# Nanobody design against a Pantoea SMI1/KNR4 family protein

The target is an SMI1/KNR4 family protein from Pantoea, possibly one domain of it.

Target sequence: MSICSNELAKPFDDISGTLKLELSSKFPDYVALLRMRNGFYGFESALHVFPGTHEHDDFNVFSWNEEKLWRESYGGMTDGHFFFAEDAFGGQFSLKEDGIYSFDPETGESQKMCENLSQWCDAILNDYDFLTGHSLMHQWQIAHGKIKQNQRLVPVIPFVLGGEFSVKNLRAQQSVTAMRARGSIAVQIRDVPDGGTIKLNVDD

Starting nanobody sequence, numbered sequentially along the chain: EVQLVESGGGLVQTGDSLRLSCAASGSIPSNVAMAWFRQAPGKQRELVARVSLDDRTLYADFAKVRFTISRDTAKQTVYLQMSSLRPEDTAVYYCAVSRASGAYWGQGTQVTVSS

Predicted complex (target, then binder):
Amino acid sequence: MSICSNELAKPFDDISGTLKLELSSKFPDYVALLRMRNGFYGFESALHVFPGTHEHDDFNVFSWNEEKLWRESYGGMTDGHFFFAEDAFGGQFSLKEDGIYSFDPETGESQKMCENLSQWCDAILNDYDFLTGHSLMHQWQIAHGKIKQNQRLVPVIPFVLGGEFSVKNLRAQQSVTAMRARGSIAVQIRDVPDGGTIKLNVDD
Amino acid sequence: EVQLVESGGGLVQTGDSLRLSCAASGSIPSNVAMAWFRQAPGKQRELVARVSLDDRTLYADFAKVRFTISRDTAKQTVYLQMSSLRPEDTAVYYCAVSRASGAYWGQGTQVTVSS
């Protein structure tokens, strides 16, 4: 039903060594997905599934989950997540011990979506526009050209502050840079006392 | 799949109080962040108040003293108690349930405060 890119890395079964064994033992459902296509963009780039590889860029599932890349910007709110996919806006999907979660990059809050990756795939297919941001990514690409690899659409005015889900409020930014900046915002929101007032310092 | 219906808006006088309600229906997690936003004509939508997953509340500066957000998790309903209303509070008020890739929004309820 959906249009997918070519695989982002060599076929998963051609990867050798402890990497393949580690993923297979910890995340058999994710490995099943990677065997079908080892990393891809779907829904006109609105969905990005990271490849299971140790290649040198920051956009494989192992590098993406390294503490120093961007997770440390979230002050512990990423603990227990293994991030394997992202939506048009850099919202993350993760595997945790008890299921599949969505992670809001602006607040660091996460929400259980379902019990396993098969259910996650079904959810995406049933509601891909909402869960990936497909229609807004489509509109943005009509206006600005195709989004580059390793970029996501970041609101100029954060959604948590009332920023519109509209093309005029979106710019393409490098995914790592965007996550680091939004981690700072997420920590500031978390640190507001109960009943307090939001005052945000936005880097850059 | 999720519907949000705001109610309680209307025309009131300066100094009056209003209580807005937003009922959520459909399949939402029982512990989800909910918020009120407002948009006056010609202005950008702005946060009024937010209740987080763990029931912590946050307010915009203009709202902290005069407005109170609360929710009834069993009813999937969020409330905004507004007091000491002023003409500058005139706006369409929207509730939202937000997620990483977007939010469910209601159609909004008009609040008009006359002098």
């Amino acid at each position: 039903m959906s249009i997918c890119s070519n695989e982002l890395a060599k076929p998963f079964d051609d990867i050798s060594g402890t990497l393949k064994l580690e993923l297979s033992s910890k995340f058999p459902d994710y490995v099943a997905l990677l065997r079908m296509r080892n990393g891809f963009y779907g829904f006109e780039s609105a969905l990005h599934v990271f490849p299971g590889t140790h290649e040198h860029d920051d956009f494989n599932v192992f590098s993406w989950n390294e503490e120093k890349l961007w997770r440390e910007s979230y002050g512990g709110m990423t603990d227990g997540h293994f991030f394997f996919a992202e939506d048009a806006f850099g919202g993350q999907f993760s595997l945790k011990e008890d299921g599949i979660y969505s992670f809001d990059p602006e607040t660091g809050e996460s929400q259980k979506m379902c019990e396993n990756l098969s259910q996650w795939c079904d959810a995406i297919l049933n509601d891909y526009d909402f869960l990936t941001g497909h229609s807004l990514m489509h509109q943005w690409q009509i206006a600005h050209g195709k989004i580059k690899q390793n970029q996501r659409l970041v609101p100029v005015i954060p959604f948590v502050l009332g920023g519109e889900f509209s093309v005029k409020n979106l710019r393409a930014q490098q995914s790592v840079t965007a996550m680091r900046a939004r981690g700072s915002i997420a920590v500031q929101i978390r640190d507001v006392p109960d009943g307090g007032t939001i005052k945000l310092n936005v880097d850059d | 799949e999720v519907q949000l219906v705001e109610s309680g808006g209307g025309l009131v006088q300066t100094g009056d109080s209003l209580r807005l309600s937003c009922a959520a229906s459909g399949s939402i997690p029982s512990n989800v962040a909910m918020a009120w936003f407002r948009q006056a004509p010609g202005k950008q939508r702005e946060l009024v108040a937010r209740v987080s997953l763990d029931d912590r509340t946050l307010y915009a500066d203009f709202a902290k003293v005069r407005f109170t957000i609360s929710r009834d998790t069993a009813k999937q309903t969020v409330y905004l108690q507004m007091s000491s209303l002023r003409p500058e509070d005139t706006a369409v008020y929207y509730c939202a349930v937000s997620r990483a890739s977007g939010a469910y929004w209601g159609q909004g309820t008009q609040v008009t405060v006359s002098s």

Structures and effects here are computed, not measured: each effect comes from comparing a structure prediction model's scores for the interfaces of two designs.

## Asn31Ser, Arg56Tyr, Leu58Ile

This design changed one CDR1 residue and two in CDR2. Asn31 sat near target Gln111 with little contact. The Arg56 side chain hydrogen-bonded to the backbone of target Arg190 and Val192 and lay against Asp194, while Leu58 rested on Ile198.

The design was predicted to be probably a worse binder than the parent sequence, which was kept. Ser31 gained a backbone hydrogen bond to Gln111. Tyr56 hydrogen-bonded to the backbone of Val192 and Asp194 and packed on both and on Pro193. Ile58 touched Val192 and Ile198. Losing a positive charge beside Asp194 may have cost more than the new contacts returned, though the three mutations came together.

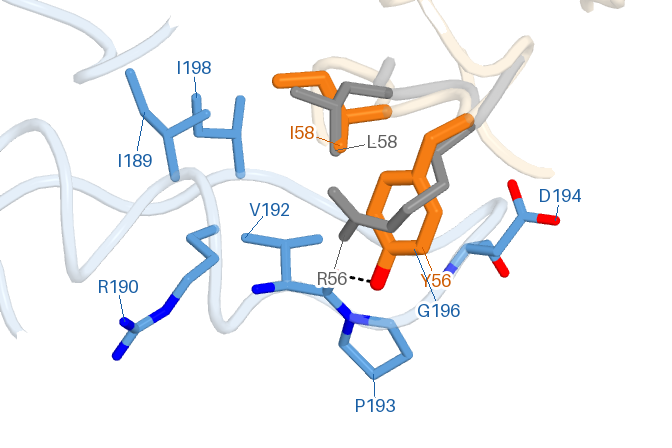
Arg56Tyr and Leu58Ile near target Arg190, Val192, Asp194 and Ile198, with the old side chains in gray, the new ones in orange and the target's residues in blue. The close-ups each come from a single predicted structure, whose polar contacts are dashed; the text goes by what most predictions agree on, which may be fewer bonds.

## Leu53Phe, Gly102Phe, Tyr104Lys

Leu53, in CDR2, packed on target Glu109. In CDR3, Gly102 made only slight contact with Phe130 and Phe165, and Tyr104 packed on Phe130.

If tested, this design would be expected to come out behind the parent sequence, which stayed in place. Phe53 still met Glu109, and both Phe102 and Lys104 lay on Phe130. Nearby, binder Ser101 gained a hydrogen bond to Asp87 but lost its packing there and its hydrogen bond to the backbone of Leu131. Lysine, which has no aromatic ring, is probably a poorer partner for Phe130 than tyrosine.

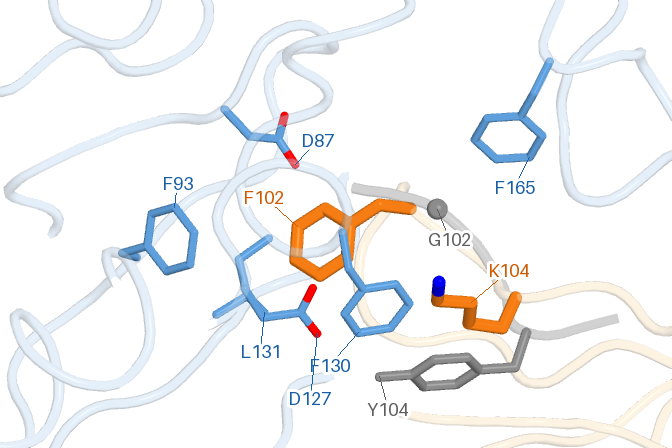
Gly102Phe and Tyr104Lys beside target Phe130, Phe165 and Asp87.

## Pro29Ile, Leu58Ile

Pro29, in CDR1, was close to target Gln111 without much contact. Leu58 packed on Ile198.

The binder's predicted hold on the target was about the same in this design, and neither mutation was carried forward. Ile29 now packed on Gln111, and Ile58 reached both Val192 and Ile198, while binder Ala100 lost its contact with Asp104. Leucine and isoleucine are alike in size and greasiness, which may be why so little changed.

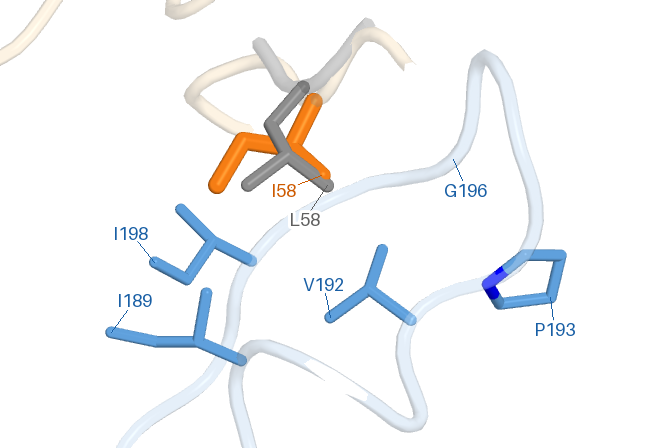
Leu58Ile near target Val192, Pro193 and Ile198.

## Arg50Tyr, Tyr104Phe

Arg50, in CDR2, formed a salt bridge with target Glu109. Tyr104 packed on Phe130.

Predicted binding was much weakened relative to the parent sequence, which was retained. Tyr50 hydrogen-bonded to Glu109 and packed on Val160, and Phe104 kept its place on Phe130. Leu53 gained contact with Gln111, but Arg56 no longer packed on Asp194, Ala100 lost Asp104, and Ser101 lost its hydrogen bond to the backbone of Leu131. The missing positive charge opposite Glu109 is a likely factor, although the pair was not separated.

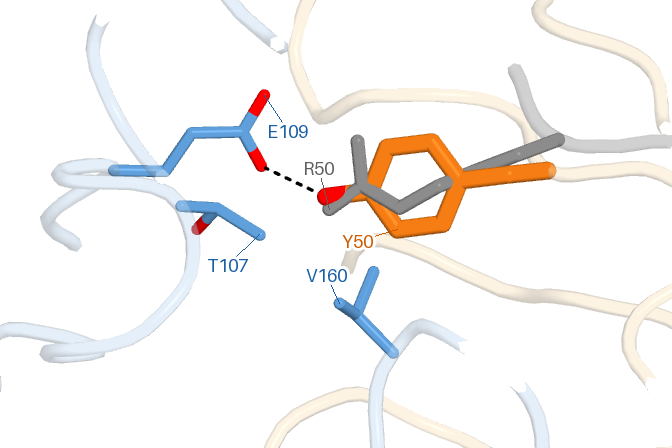
Arg50Tyr facing target Glu109, with Thr107 and Val160 alongside.

## Arg56Leu, Thr57Asn, Leu58Tyr

Three neighbors in CDR2 changed at once. Arg56 and Leu58 made the contacts already described. Thr57 used both its backbone and its side chain to hydrogen-bond with target Asp194 and Gly195.

This variant was predicted to bind far less strongly than the parent sequence, which remained the reference. The model offered no reliable placement for the new residues, so there are no new contacts to read. Leucine can supply neither the charge nor the side-chain hydrogen bonds of Arg56, which may be part of the loss.

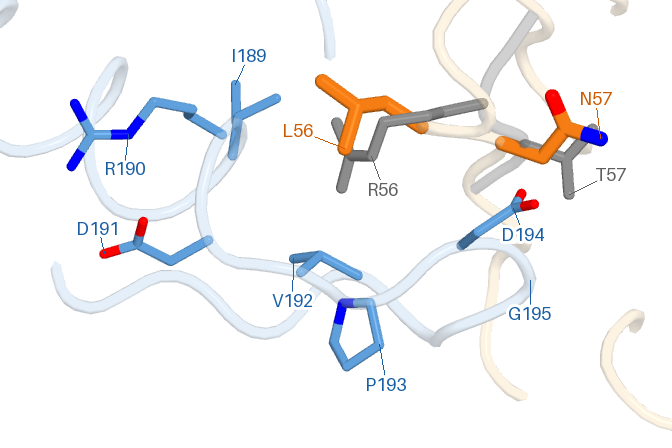
Arg56Leu and Thr57Asn, laid onto the earlier pose, near target Arg190, Val192, Asp194 and Gly195.

## Arg56Thr, Leu58Glu

The same stretch was changed again, with Arg56 still bound to the backbone of target Arg190 and Val192 and Leu58 on Ile198.

By prediction, this was probably a much worse binder, and the parent sequence was unchanged. Neither new side chain could be placed with confidence. Glu58 would put a negative charge where a greasy residue had met Ile198, a plausible source of trouble.

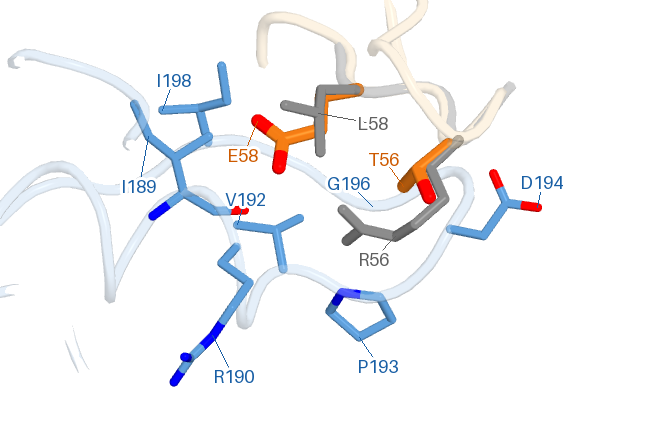
Arg56Thr and Leu58Glu, laid onto the earlier pose, near target Val192, Asp194 and Ile198.

## Arg56Asn, Arg99Phe, Ser101Met

Here Arg56 changed together with two CDR3 residues. Arg99 packed on target Phe130. Ser101 packed on Asp87 and Leu131 and hydrogen-bonded to the backbone of Phe130 and Leu131.

If tested, this design would be expected to come out ahead of the parent sequence, and all three mutations were carried forward. Asn56 had little contact left with Asp194. Phe99 lay on Phe130, and Met101 packed on Asp87 and Gly91. Arg45 gained a hydrogen bond to the backbone of Gly162, and Arg50 now packed on Val160. With contacts lost at position 56, the gain more likely arose elsewhere, perhaps from an aromatic Phe99 against Phe130.

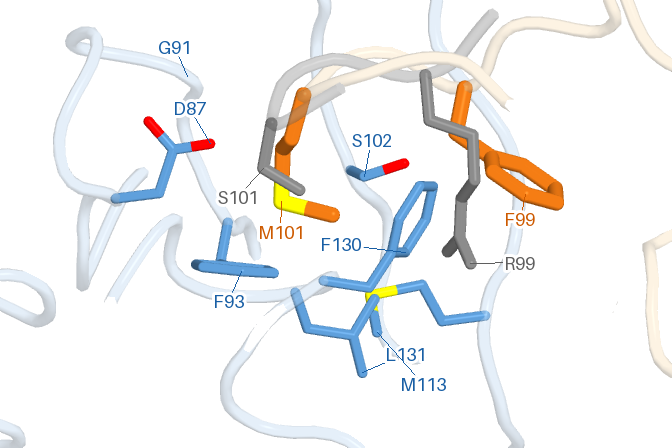
Arg99Phe and Ser101Met near target Asp87, Gly91, Phe130 and Leu131.

## Ala33Thr, Tyr59Arg

Ala33, in CDR1, sat near target Glu109 with minimal contact. Tyr59, in CDR2, packed on Gly195 and shared backbone-to-backbone hydrogen bonds with Gly196 and Ile198.

The binder's hold on the target was predicted to be far weaker in this design, so the parent sequence stood. No dependable pose came out for either residue. Arginine swaps a broad aromatic ring for a flexible charged chain beside Gly195, which may not suit that surface.

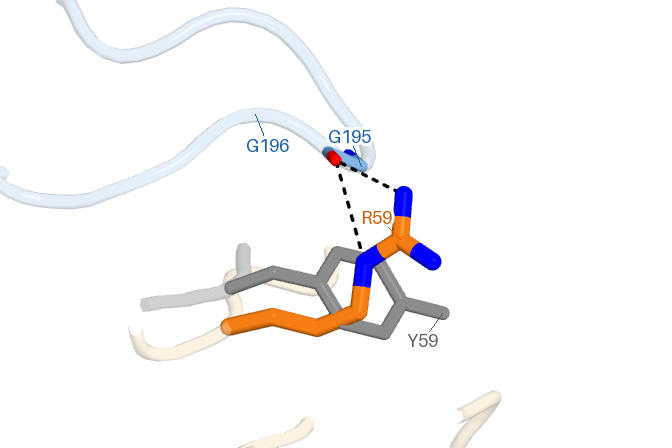
Tyr59Arg beside target Gly195 and Gly196.

## Pro29Thr, Ser52Gln, Tyr104Met

In the parent sequence, Pro29 packed on target Gln111, Ser52 lay close to Glu109 with little contact, and Tyr104 packed on Phe130.

Predicted binding was much weakened relative to the parent sequence, which was kept. The new side chains had no trustworthy positions. Loss of the aromatic ring facing Phe130 could have contributed, but the contacts cannot settle which mutation mattered.

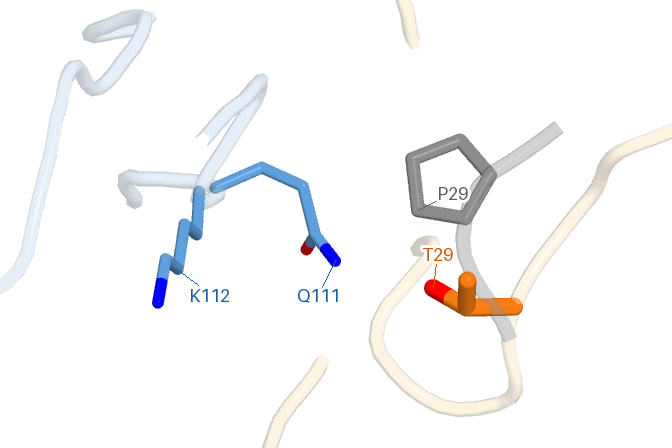
Pro29Thr, laid onto the earlier pose, near target Gln111 and Lys112.

## Asn31Leu, Thr57Trp, Phe99Arg

Asn31 made a backbone hydrogen bond to target Gln111, Thr57 held Asp194 and Gly195, and Phe99 packed on Phe130. Phe99Arg restored the starting residue.

This variant was predicted to bind far less strongly than the parent sequence, which was not replaced. Again the model could not settle where the new residues go. Arg99 had been accommodated in the starting design, so suspicion falls more on the others, perhaps on bulky tryptophan where small Thr57 had made close hydrogen bonds.

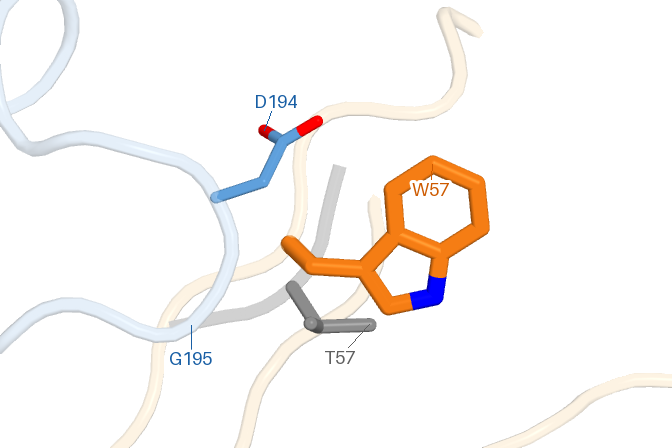
Thr57Trp at target Asp194 and Gly195.

## Tyr59Gln, Gly102Arg, Tyr104Trp

Tyr59 rested on target Gly195, with its backbone bonded to Gly196 and Ile198. Gly102 had slight contact with Phe130 and Phe165, and Tyr104 packed on Phe130.

The prediction was probably a much worse binder, and the parent sequence carried on. The modelled interface was too uncertain to show new contacts. One possible reason is the charge of Arg102 next to two phenylalanines.

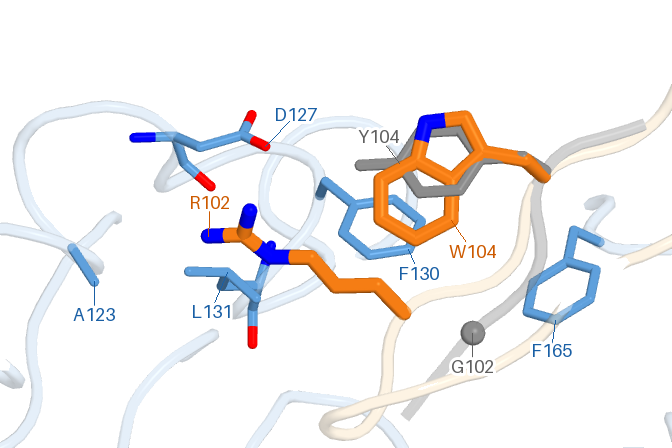
Gly102Arg and Tyr104Trp, laid onto the earlier pose, near target Phe130 and Phe165.

## Asn56Arg, Gly102Met

Asn56 barely met target Asp194, and Gly102 had only slight contact with Phe130 and Phe165. Asn56Arg brought back the starting residue.

If tested, this design would be expected to come out ahead of the parent sequence, and both mutations were carried forward. The Arg56 side chain hydrogen-bonded to the backbone of Ile189 and Val192 and packed on Arg190 and Asp194. Met102 packed on Phe89, Phe130 and Phe165, and Leu58 gained contact with Val192. A charge near Asp194 and a greasy side chain among phenylalanines both make sense here, but their shares are unknown.

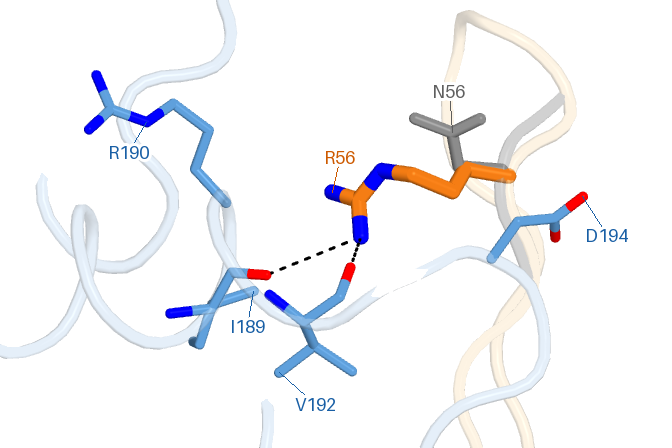
Asn56Arg near target Ile189, Arg190, Val192 and Asp194.

## Ser52Ala, Ala100Gly, Met101Ser

Ser52 lay near target Glu109. Ala100 was close to Ser102, Asp104 and Gln111 without firm contact. Met101 packed on Phe89, Gly91, Pro105, Glu106 and Phe159, and Met101Ser returned that position to its starting residue.

In this design the binder's hold on the target was predicted to be stronger, and all three mutations were carried forward. Ala52 stayed near Glu109. Gly100 and Ser98 each made a backbone hydrogen bond to Gln111, Ser101 hydrogen-bonded to Asp87 and packed on Pro105, and Arg56 added a hydrogen bond to the backbone of Arg190. The smaller CDR3 residues may have favored these polar contacts over greasy packing.

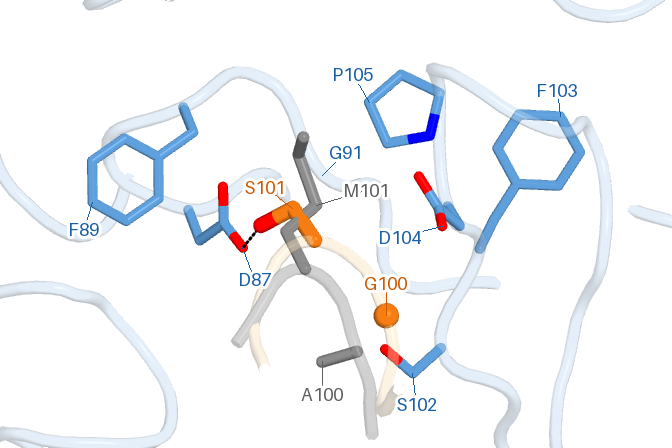
Ala100Gly and Met101Ser near target Asp87, Phe89, Ser102 and Pro105.

## Ala33Pro, Gly100Met, Tyr104Trp

Ala33 had slight contact with target Glu109 and Gln111, Gly100 made its backbone hydrogen bond to Gln111, and Tyr104 packed on Phe130.

Predicted binding was weakened relative to the parent sequence, which was retained. Pro33 changed little. Met100 packed on Phe93, Ser102 and Leu131, and Trp104 stayed on Phe130. Val2 gained Phe130 and Leu47 gained Ile198, but Leu47 lost its backbone hydrogen bond to Leu161 and its packing there, and Ser98 lost its bond to Gln111. The bulk of Met100 may have disturbed this network.

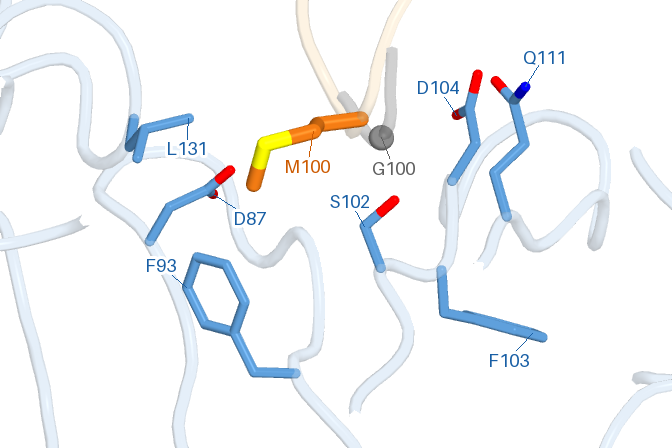
Gly100Met near target Phe93, Ser102, Gln111 and Leu131.

## Val32Trp, Thr57Tyr, Leu58Glu

Val32, in CDR1, was near target Gln111 with little contact. Thr57 hydrogen-bonded with Asp194 and Gly195, and Leu58 packed on Val192 and Ile198.

This variant was predicted to bind far less strongly than the parent sequence, which was left as it was. None of the three new residues had a confident position. A negative charge at 58, facing greasy Val192 and Ile198, is a likely contributor.

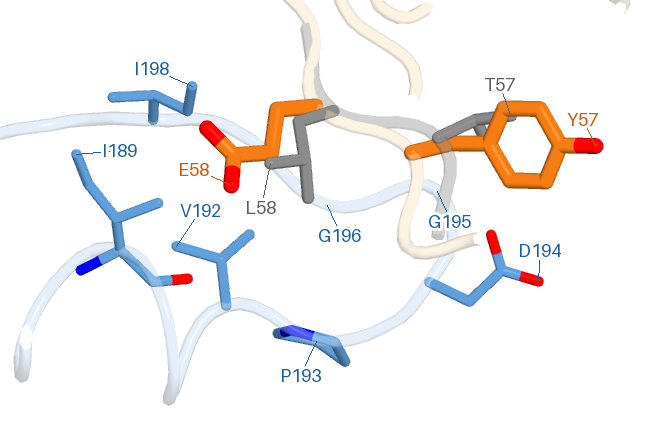
Thr57Tyr and Leu58Glu, laid onto the earlier pose, near target Val192, Asp194, Gly195 and Ile198.

## Final design

The overall best was the design that introduced Ser52Ala, Ala100Gly and Met101Ser. It differs from the starting sequence by Ser52Ala, Arg99Phe, Ala100Gly and Gly102Met, and is predicted to bind far more strongly.

Final sequence: EVQLVESGGGLVQTGDSLRLSCAASGSIPSNVAMAWFRQAPGKQRELVARVALDDRTLYADFAKVRFTISRDTAKQTVYLQMSSLRPEDTAVYYCAVSFGSMAYWGQGTQVTVSS

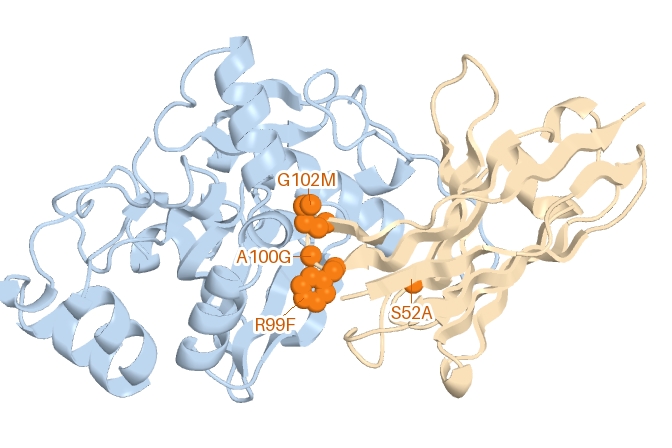
The whole final complex, with the target in pale blue, the binder in pale orange and the side chains that differ from the start as orange spheres.

## What this target wants from a binder

The predictions favor a positive charge at two CDR2 positions: Arg50 against target Glu109, and Arg56 near Asp194, where it also bonds to the backbone of Ile189, Arg190 and Val192. Asn56 appeared in one improved design, but so did the return to arginine.

Between them, small, polar Thr57 is best kept for Asp194 and Gly195; asparagine, tryptophan and tyrosine all came with large predicted losses. Position 58 calls for a greasy side chain against Val192 and Ile198. Isoleucine seemed tolerable, while glutamate failed in both designs that carried it. Tyr59 is best left alone, since arginine and glutamine each accompanied a large loss.

In CDR3, Phe99 and Met102 suit the greasy patch around Phe89, Phe130 and Leu131, whereas arginine at 102 came with a large loss. Glycine at 100 looks better than methionine, and position 101 accepted either serine or methionine. No replacement for Tyr104 appeared in an improved design, not even phenylalanine or tryptophan.

Every design combined mutations, so these lessons describe patterns rather than isolated effects, and whether the final design really binds is unknown.